# Side-chain swaps in a nanobody against a DUF1541 protein

The target is a DUF1541 domain-containing protein from Bacilli.

Target sequence: MYKVGESVILQHGHMPGMEGAEATVSGVFATTAYEVSFNPTNGGEREENHRWVIHEEISESTKGAFQPGEEVTLEANHMEGMEGATAIIDDAVTTNVYMVDYQPTDGGAVVRNHKWFVEEELAQ

Starting nanobody, numbered sequentially along the chain: AVQLQASGGGFVQPGGSLRLSCAASGFTLSRYLFGWFRQAPGKEREFVSYILELLDNTYYEDSVKGRFTISRDNSKNTVYLQMNSLRAEDTATYYCAALDIRDIPYDDYEYWGQGTQVTVSS

The two are predicted to dock like this:
Amino acid sequence: MYKVGESVILQHGHMPGMEGAEATVSGVFATTAYEVSFNPTNGGEREENHRWVIHEEISESTKGAFQPGEEVTLEANHMEGMEGATAIIDDAVTTNVYMVDYQPTDGGAVVRNHKWFVEEELAQ
Amino acid sequence: AVQLQASGGGFVQPGGSLRLSCAASGFTLSRYLFGWFRQAPGKEREFVSYILELLDNTYYEDSVKGRFTISRDNSKNTVYLQMNSLRAEDTATYYCAALDIRDIPYDDYEYWGQGTQVTVSS
């Protein structure tokens, strides 16, 4: 478990300059992380196996943790067309999830409170 | 208008207790990450604790763990920080802040309260 304020290296990233970036943990949450697939509400290309949304970002979140195959409504808005989309749970992992501040490797401005990483996506 | 109001600070002897309150108006705290921060004179603002709605998902900075308890009362739209076993090192201005974790994949804390002073001295 990494603590708030610890330095880590991002092992993965979809954004330019993210993979390999130096980061500082800005949040740690013990929750369920979901891999989800959904058709964006804006008519964009179907998103498959998106990692991650957390339990607290799902409309039905007052229920217990969801299982793979279940259909949920996303309240997360991490990307255009995500908020309000109907998603299928592809995988569920009860774990620590992290948000981080990171310095892009391409020299861009520090990115703050970027969500979400699971522990194996971070290294020291 | 959207506001956070921090209150409950004061003067207390070492070993004493205080309860800070942070009331939200103009928005519902549900689904926000809600954090307490503190800043002592001449020091940078530091993280103290946060709470994420629904599952009592809380986190504490190591120096306050076991002494401070964060909680929320959704009916009053208020978050609390119960501070026990206070030490001189806890003297600071305490701020509350809120971040919408559902919004874009990164952001600064969106709302900040005015500070409330906590002074711990003999």

All structures and binding effects here are computed, and none has been tested experimentally.

1. P105→I replaces a CDR3 proline that rests against target H78 and shares a backbone hydrogen bond with target K115. Under this swap, the interface is predicted to strengthen, and the variant becomes the parent sequence. I105 has no lasting contact, but binder R31 gains hydrogen bonds to target S61 and the I58 backbone. Freeing the loop from proline may let the binder settle differently.

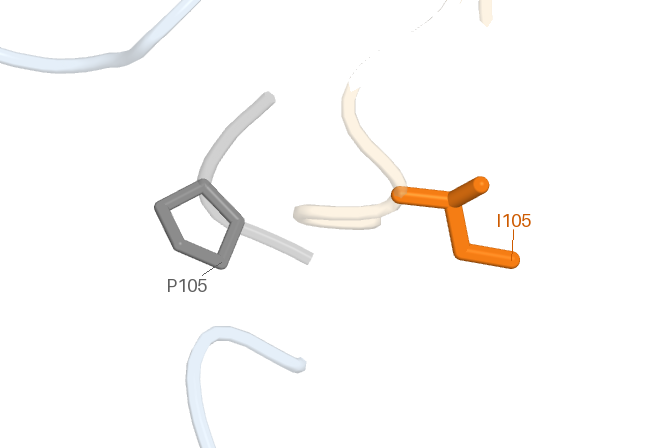
P105→I, with the old side chain (gray) overlaid on the new (orange); target residues, blue in other close-ups, are too distant to appear. In every panel, a dashed line is a polar contact in that particular model; the text goes by what most predictions agree on, which may be fewer bonds.

2. L99→Y alters a CDR3 leucine lying against target M99 and N113. Predicted affinity falls sharply, so the parent sequence stands. No reliable bound arrangement emerges, perhaps because the rigid ring cannot fit where leucine does.

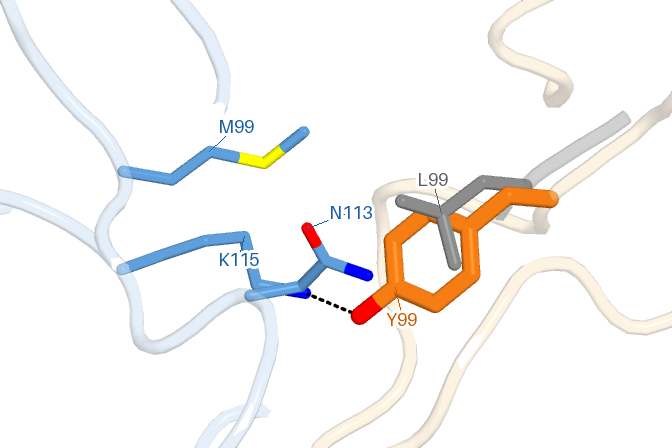
L99→Y beside target M99, N113 and K115.

3. I104→S shortens a CDR3 side chain touching target H78. The swap favors binding in the model and is kept. The S104 backbone bonds to target K115, while binder I101 and I105 meet target W116 and H78, respectively. A small polar residue may help the surrounding loop seat itself.

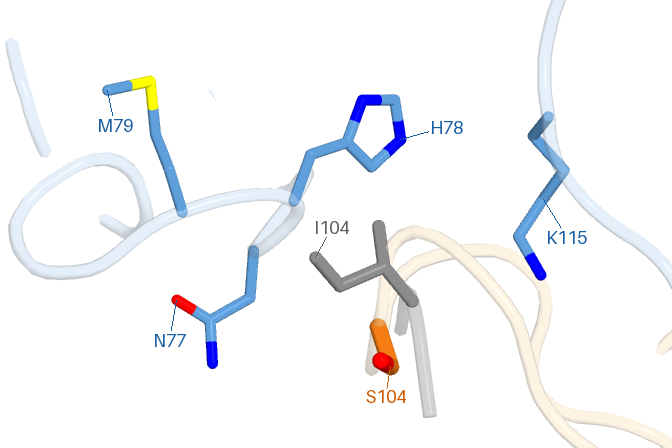
I104→S near target N77, H78, M79 and K115.

4. Y50→K + E53→S changes CDR2, where Y50 covers target V4, G27 and F29 and bonds to the V28 backbone, and E53 touches target E56. The pair makes for a much worse predicted binder and is dropped. The complex cannot be modeled with confidence. Placing a charge on a nonpolar patch is a plausible cause, though neither swap is tested alone.

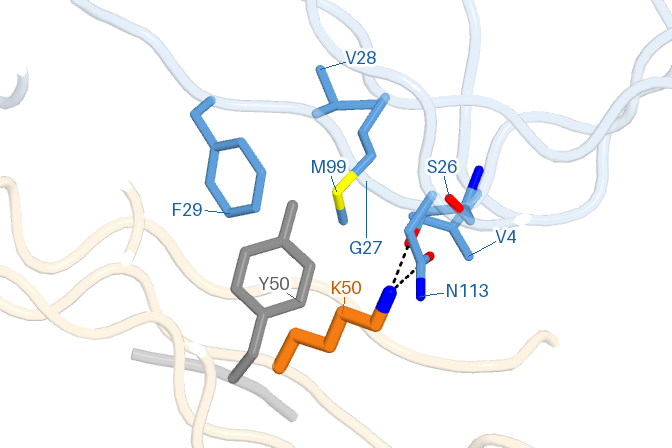
Y50→K among target V4, G27, V28 and F29.

5. I105→L moves a branch in the CDR3 residue that now touches target H78 and H114 and bonds to the K115 backbone. The variant's predicted engagement remains about steady, and the parent sequence keeps isoleucine. Leucine preserves those contacts, and binder Y106 reaches target M15. Either isomer appears to fit.

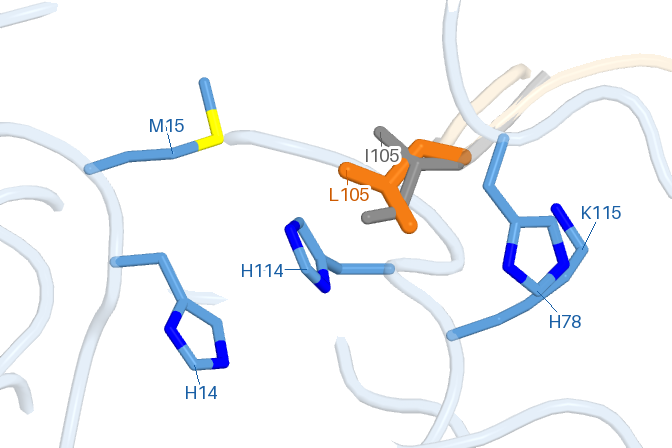
I105→L beside target M15, H78, H114 and K115.

6. R31→L + Y106→R replaces a CDR1 arginine salt-bridged to target E75 and a CDR3 tyrosine lying on target V111 and H114. Under these swaps, the interface is expected to weaken, and neither is kept. L31 only grazes E75, and R106 finds no stable partner. Losing either the charge pair or the aromatic packing could be responsible.

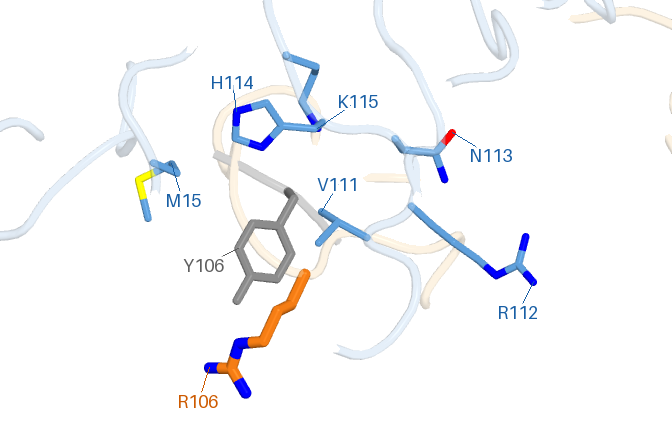
Y106→R near target M15, V111 and H114.

7. D107→S removes a charge from a CDR3 residue whose backbone bonds to target R112 and N113. With this modification, computed affinity rises, and serine joins the parent sequence. The contacts stay the same and do not explain the gain.

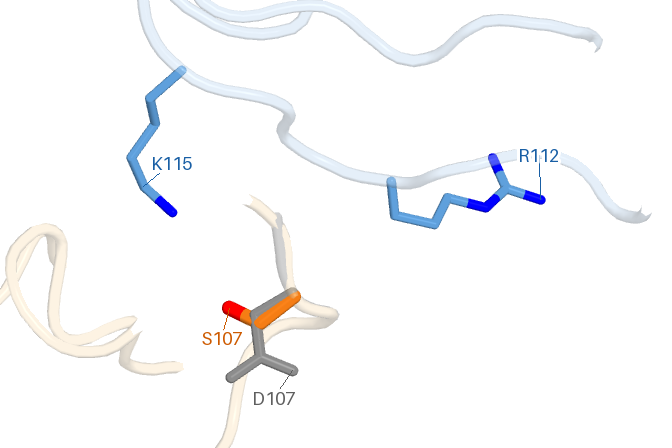
D107→S with target R112 and K115.

8. L33→F + S107→N enlarges both a CDR1 leucine touching target F29 and the serine whose backbone bonds to target R112 and N113. The combination strongly disfavors predicted binding and is discarded. The model finds no convincing placement for the binder. Crowding at either position is possible.

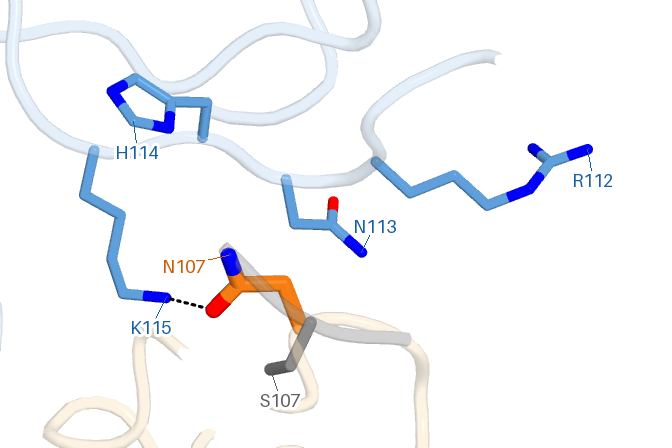
S107→N alongside target R112 through K115.

9. R31→K + F34→V alters CDR1, where R31 pairs with target E75 and F34 has no persistent target contact. Together they make for a better predicted binder, and both are carried forward. K31 keeps the salt bridge, suggesting that either positive side chain serves, and V34 remains off the interface. The contacts reveal neither the cause of the gain nor which swap supplies it.

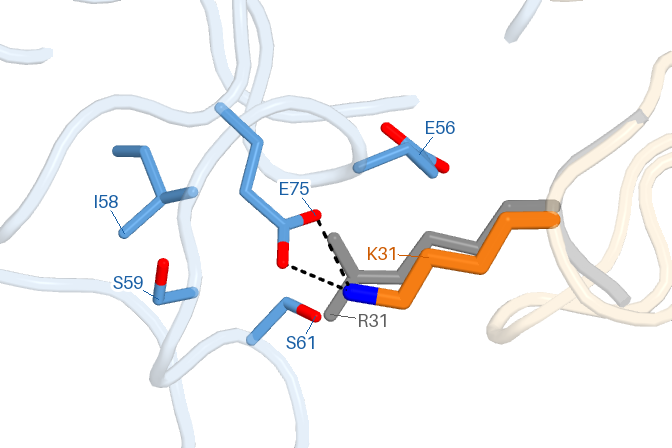
R31→K near target I58, S61 and E75.

10. Y59→F + Y106→F removes the hydroxyl from each tyrosine. Y59, in CDR2, touches target V4 and bonds to its backbone, while Y106 lies on target V111 and H114. The variant's modeled engagement fades markedly, so both tyrosines stay. F106 keeps its partners, and F59 touches target M1, K3 and V4 but lacks the hydrogen bond. That loss is a reasonable suspect, although the effects are not separated.

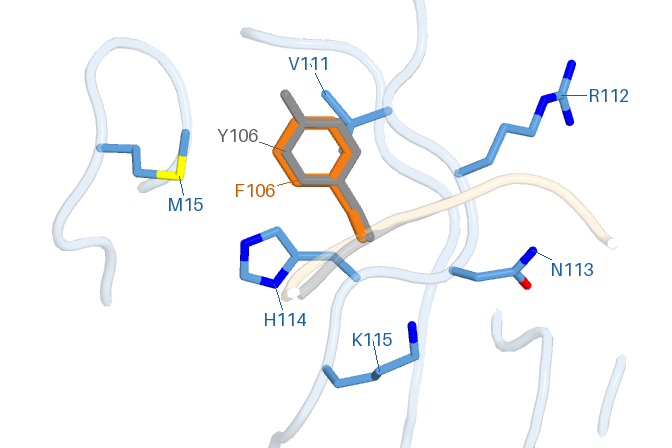
Y106→F beside target M15, V111 and H114.

11. N57→G + L99→M changes a CDR2 asparagine that touches target F29 and bonds to the A30 backbone, along with the leucine against target N113. Under this pair, the predicted interface weakens, and the parent sequence stands. Binder M99 contacts target M99 and N113, whereas G57 scarcely reaches target F29. The missing asparagine side chain may cost more than methionine can return.

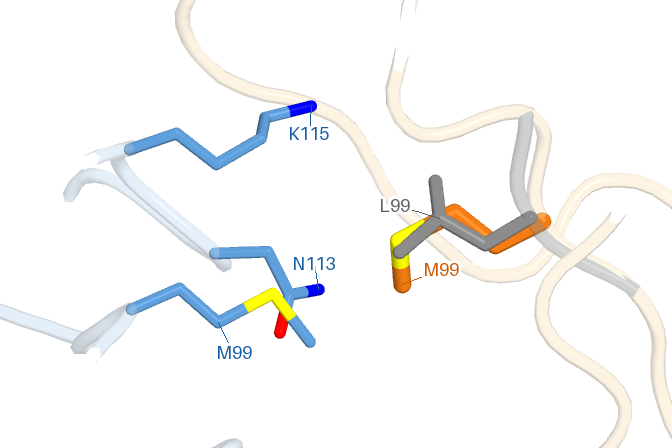
Binder swap L99→M facing target M99, N113 and K115.

12. L52→W + R102→H replaces a CDR2 leucine on target F29 and E56 and a CDR3 arginine that touches target E57, salt-bridges to E75 and bonds to the N77 backbone. Computed affinity falls, and both swaps are rejected. W52 additionally reaches target I54, and H102 keeps its E57 and N77 contacts, but target E75 loses its bridges to binder positions 102 and 31. Lost charge pairing may outweigh the added packing.

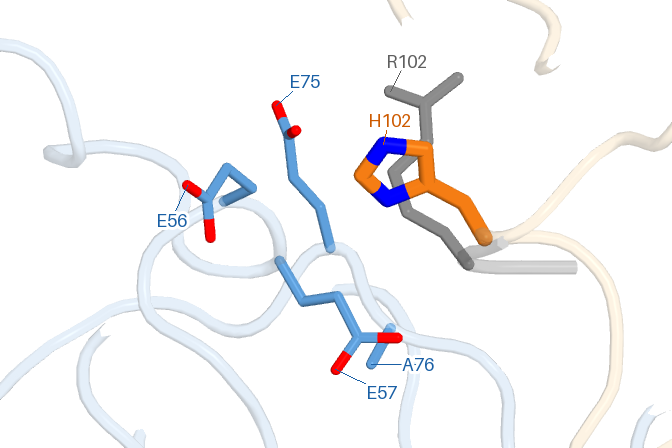
R102→H near target E56, E57, E75 and A76.

13. I105→L + E110→D changes CDR3, where I105 lies against target H78, H114 and K115, and E110 has no regular target partner. The pair favors predicted binding and enters the parent sequence. L105 retains the histidine contacts and the backbone bond to K115, binder Y106 gains target M15, and D110 stays unengaged. Since leucine alone is neutral in step 5, D110 or the altered background may matter, but the contacts do not show how.

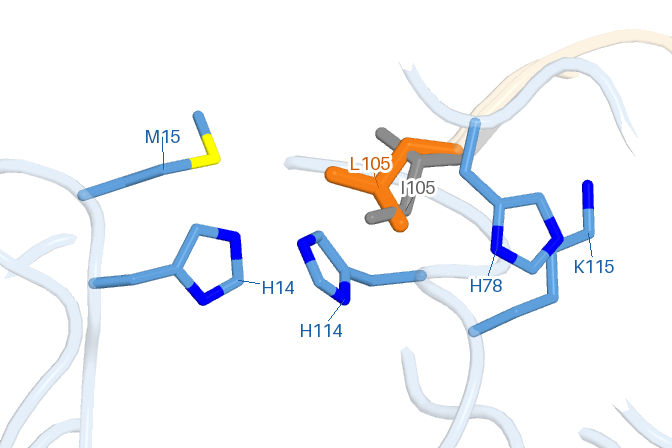
I105→L amid target M15, H78, H114 and K115.

14. Y106→V shrinks the CDR3 residue now spanning target M15, V111 and H114. It makes for a far worse predicted binder, so tyrosine stays. Valine still touches V111 and H114 but misses M15. Earlier parent sequences also lack that contact, so the penalty may reflect loss of the broad ring surface as well as reach.

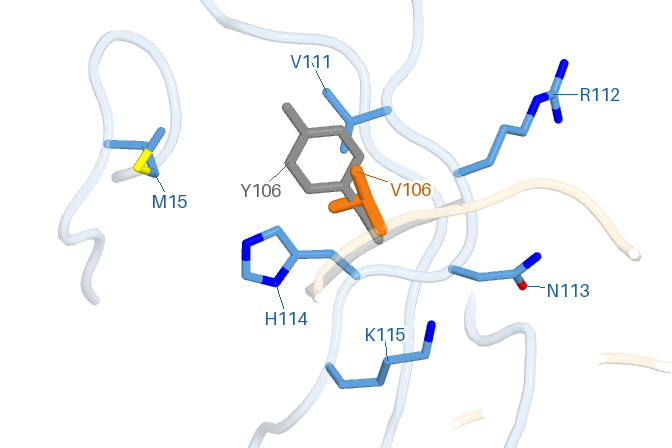
Y106→V with target M15, V111 and H114.

15. D108→Q lengthens and neutralizes a CDR3 residue that only brushes target R112 and N113. The variant's engagement is predicted to fade greatly, and it is set aside. Q108 lies against R112, while binder D103 loses its backbone bond to target N77. Aspartate may support the loop's shape or offer a favorable charge near the target arginine.

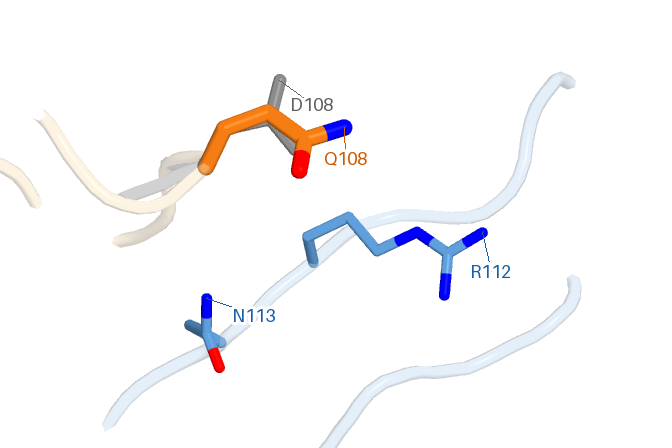
D108→Q next to target R112 and N113.

16. Y50→F + L105→K changes the tyrosine that covers target V4, G27 and F29 and bonds to the V28 backbone, plus the leucine that meets target H78 and H114 and bonds to the K115 backbone. Under these swaps, the modeled interface becomes much weaker, and the parent sequence is retained. F50 loses V4 and the hydrogen bond, K105 merely skims K115, and binder K31 loses its bridge to target E75. The missing hydroxyl, repulsion between the lysines, or both may contribute.

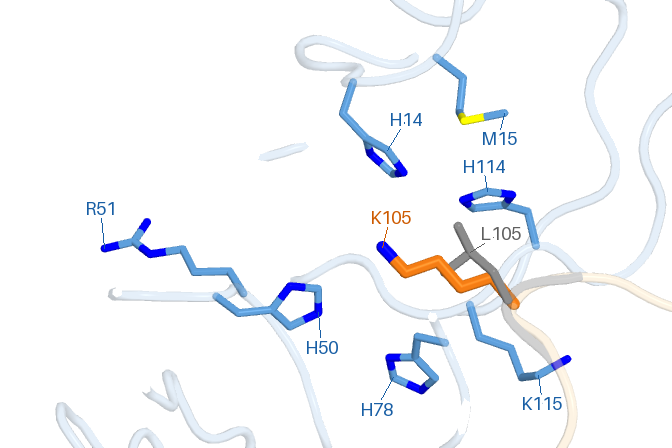
L105→K near target H78, H114 and K115.

The best design overall comes from step 13. It carries R31→K + F34→V + I104→S + P105→L + D107→S + E110→D, has a confidently modeled interface, and is predicted to bind far better than the starting nanobody.

Final sequence: AVQLQASGGGFVQPGGSLRLSCAASGFTLSKYLVGWFRQAPGKEREFVSYILELLDNTYYEDSVKGRFTISRDNSKNTVYLQMNSLRAEDTATYYCAALDIRDSLYSDYDYWGQGTQVTVSS

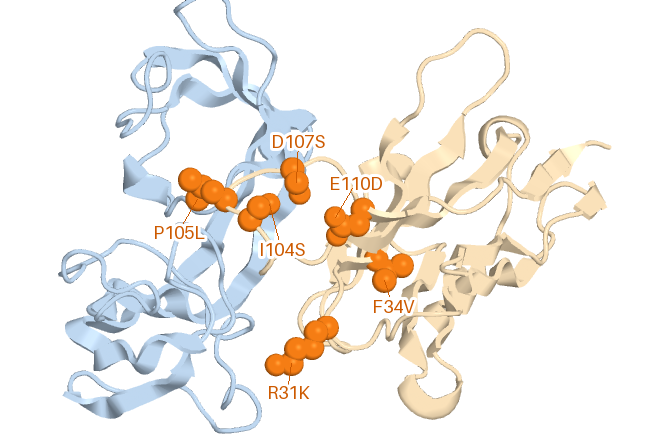
The final complex, with the target pale blue, the binder pale orange and side chains that differ from the start as orange spheres.

The predictions favor a binder that covers target V4 and F29 with nonpolar and aromatic side chains: L33, F47, Y50, L52 and Y59, with the tyrosines also bonding to the target backbone. They favor positive residues at binder positions 31 and 102, facing target E75. Along CDR3, backbone bonds to target N77, R112, N113 and K115 go with small serines at 104 and 107, leucine or isoleucine at 105, tyrosine at 106 and aspartate at 108.

The clearest swaps to avoid, each tested alone, are L99→Y, Y106→V and D108→Q. Less certainly, because the evidence comes from paired swaps, the predictions discourage lysine at binder positions 50 or 105, extra bulk at 33 or 107, glycine at 57, and removal of the interface tyrosines' hydroxyls or the charges that pair with target E75.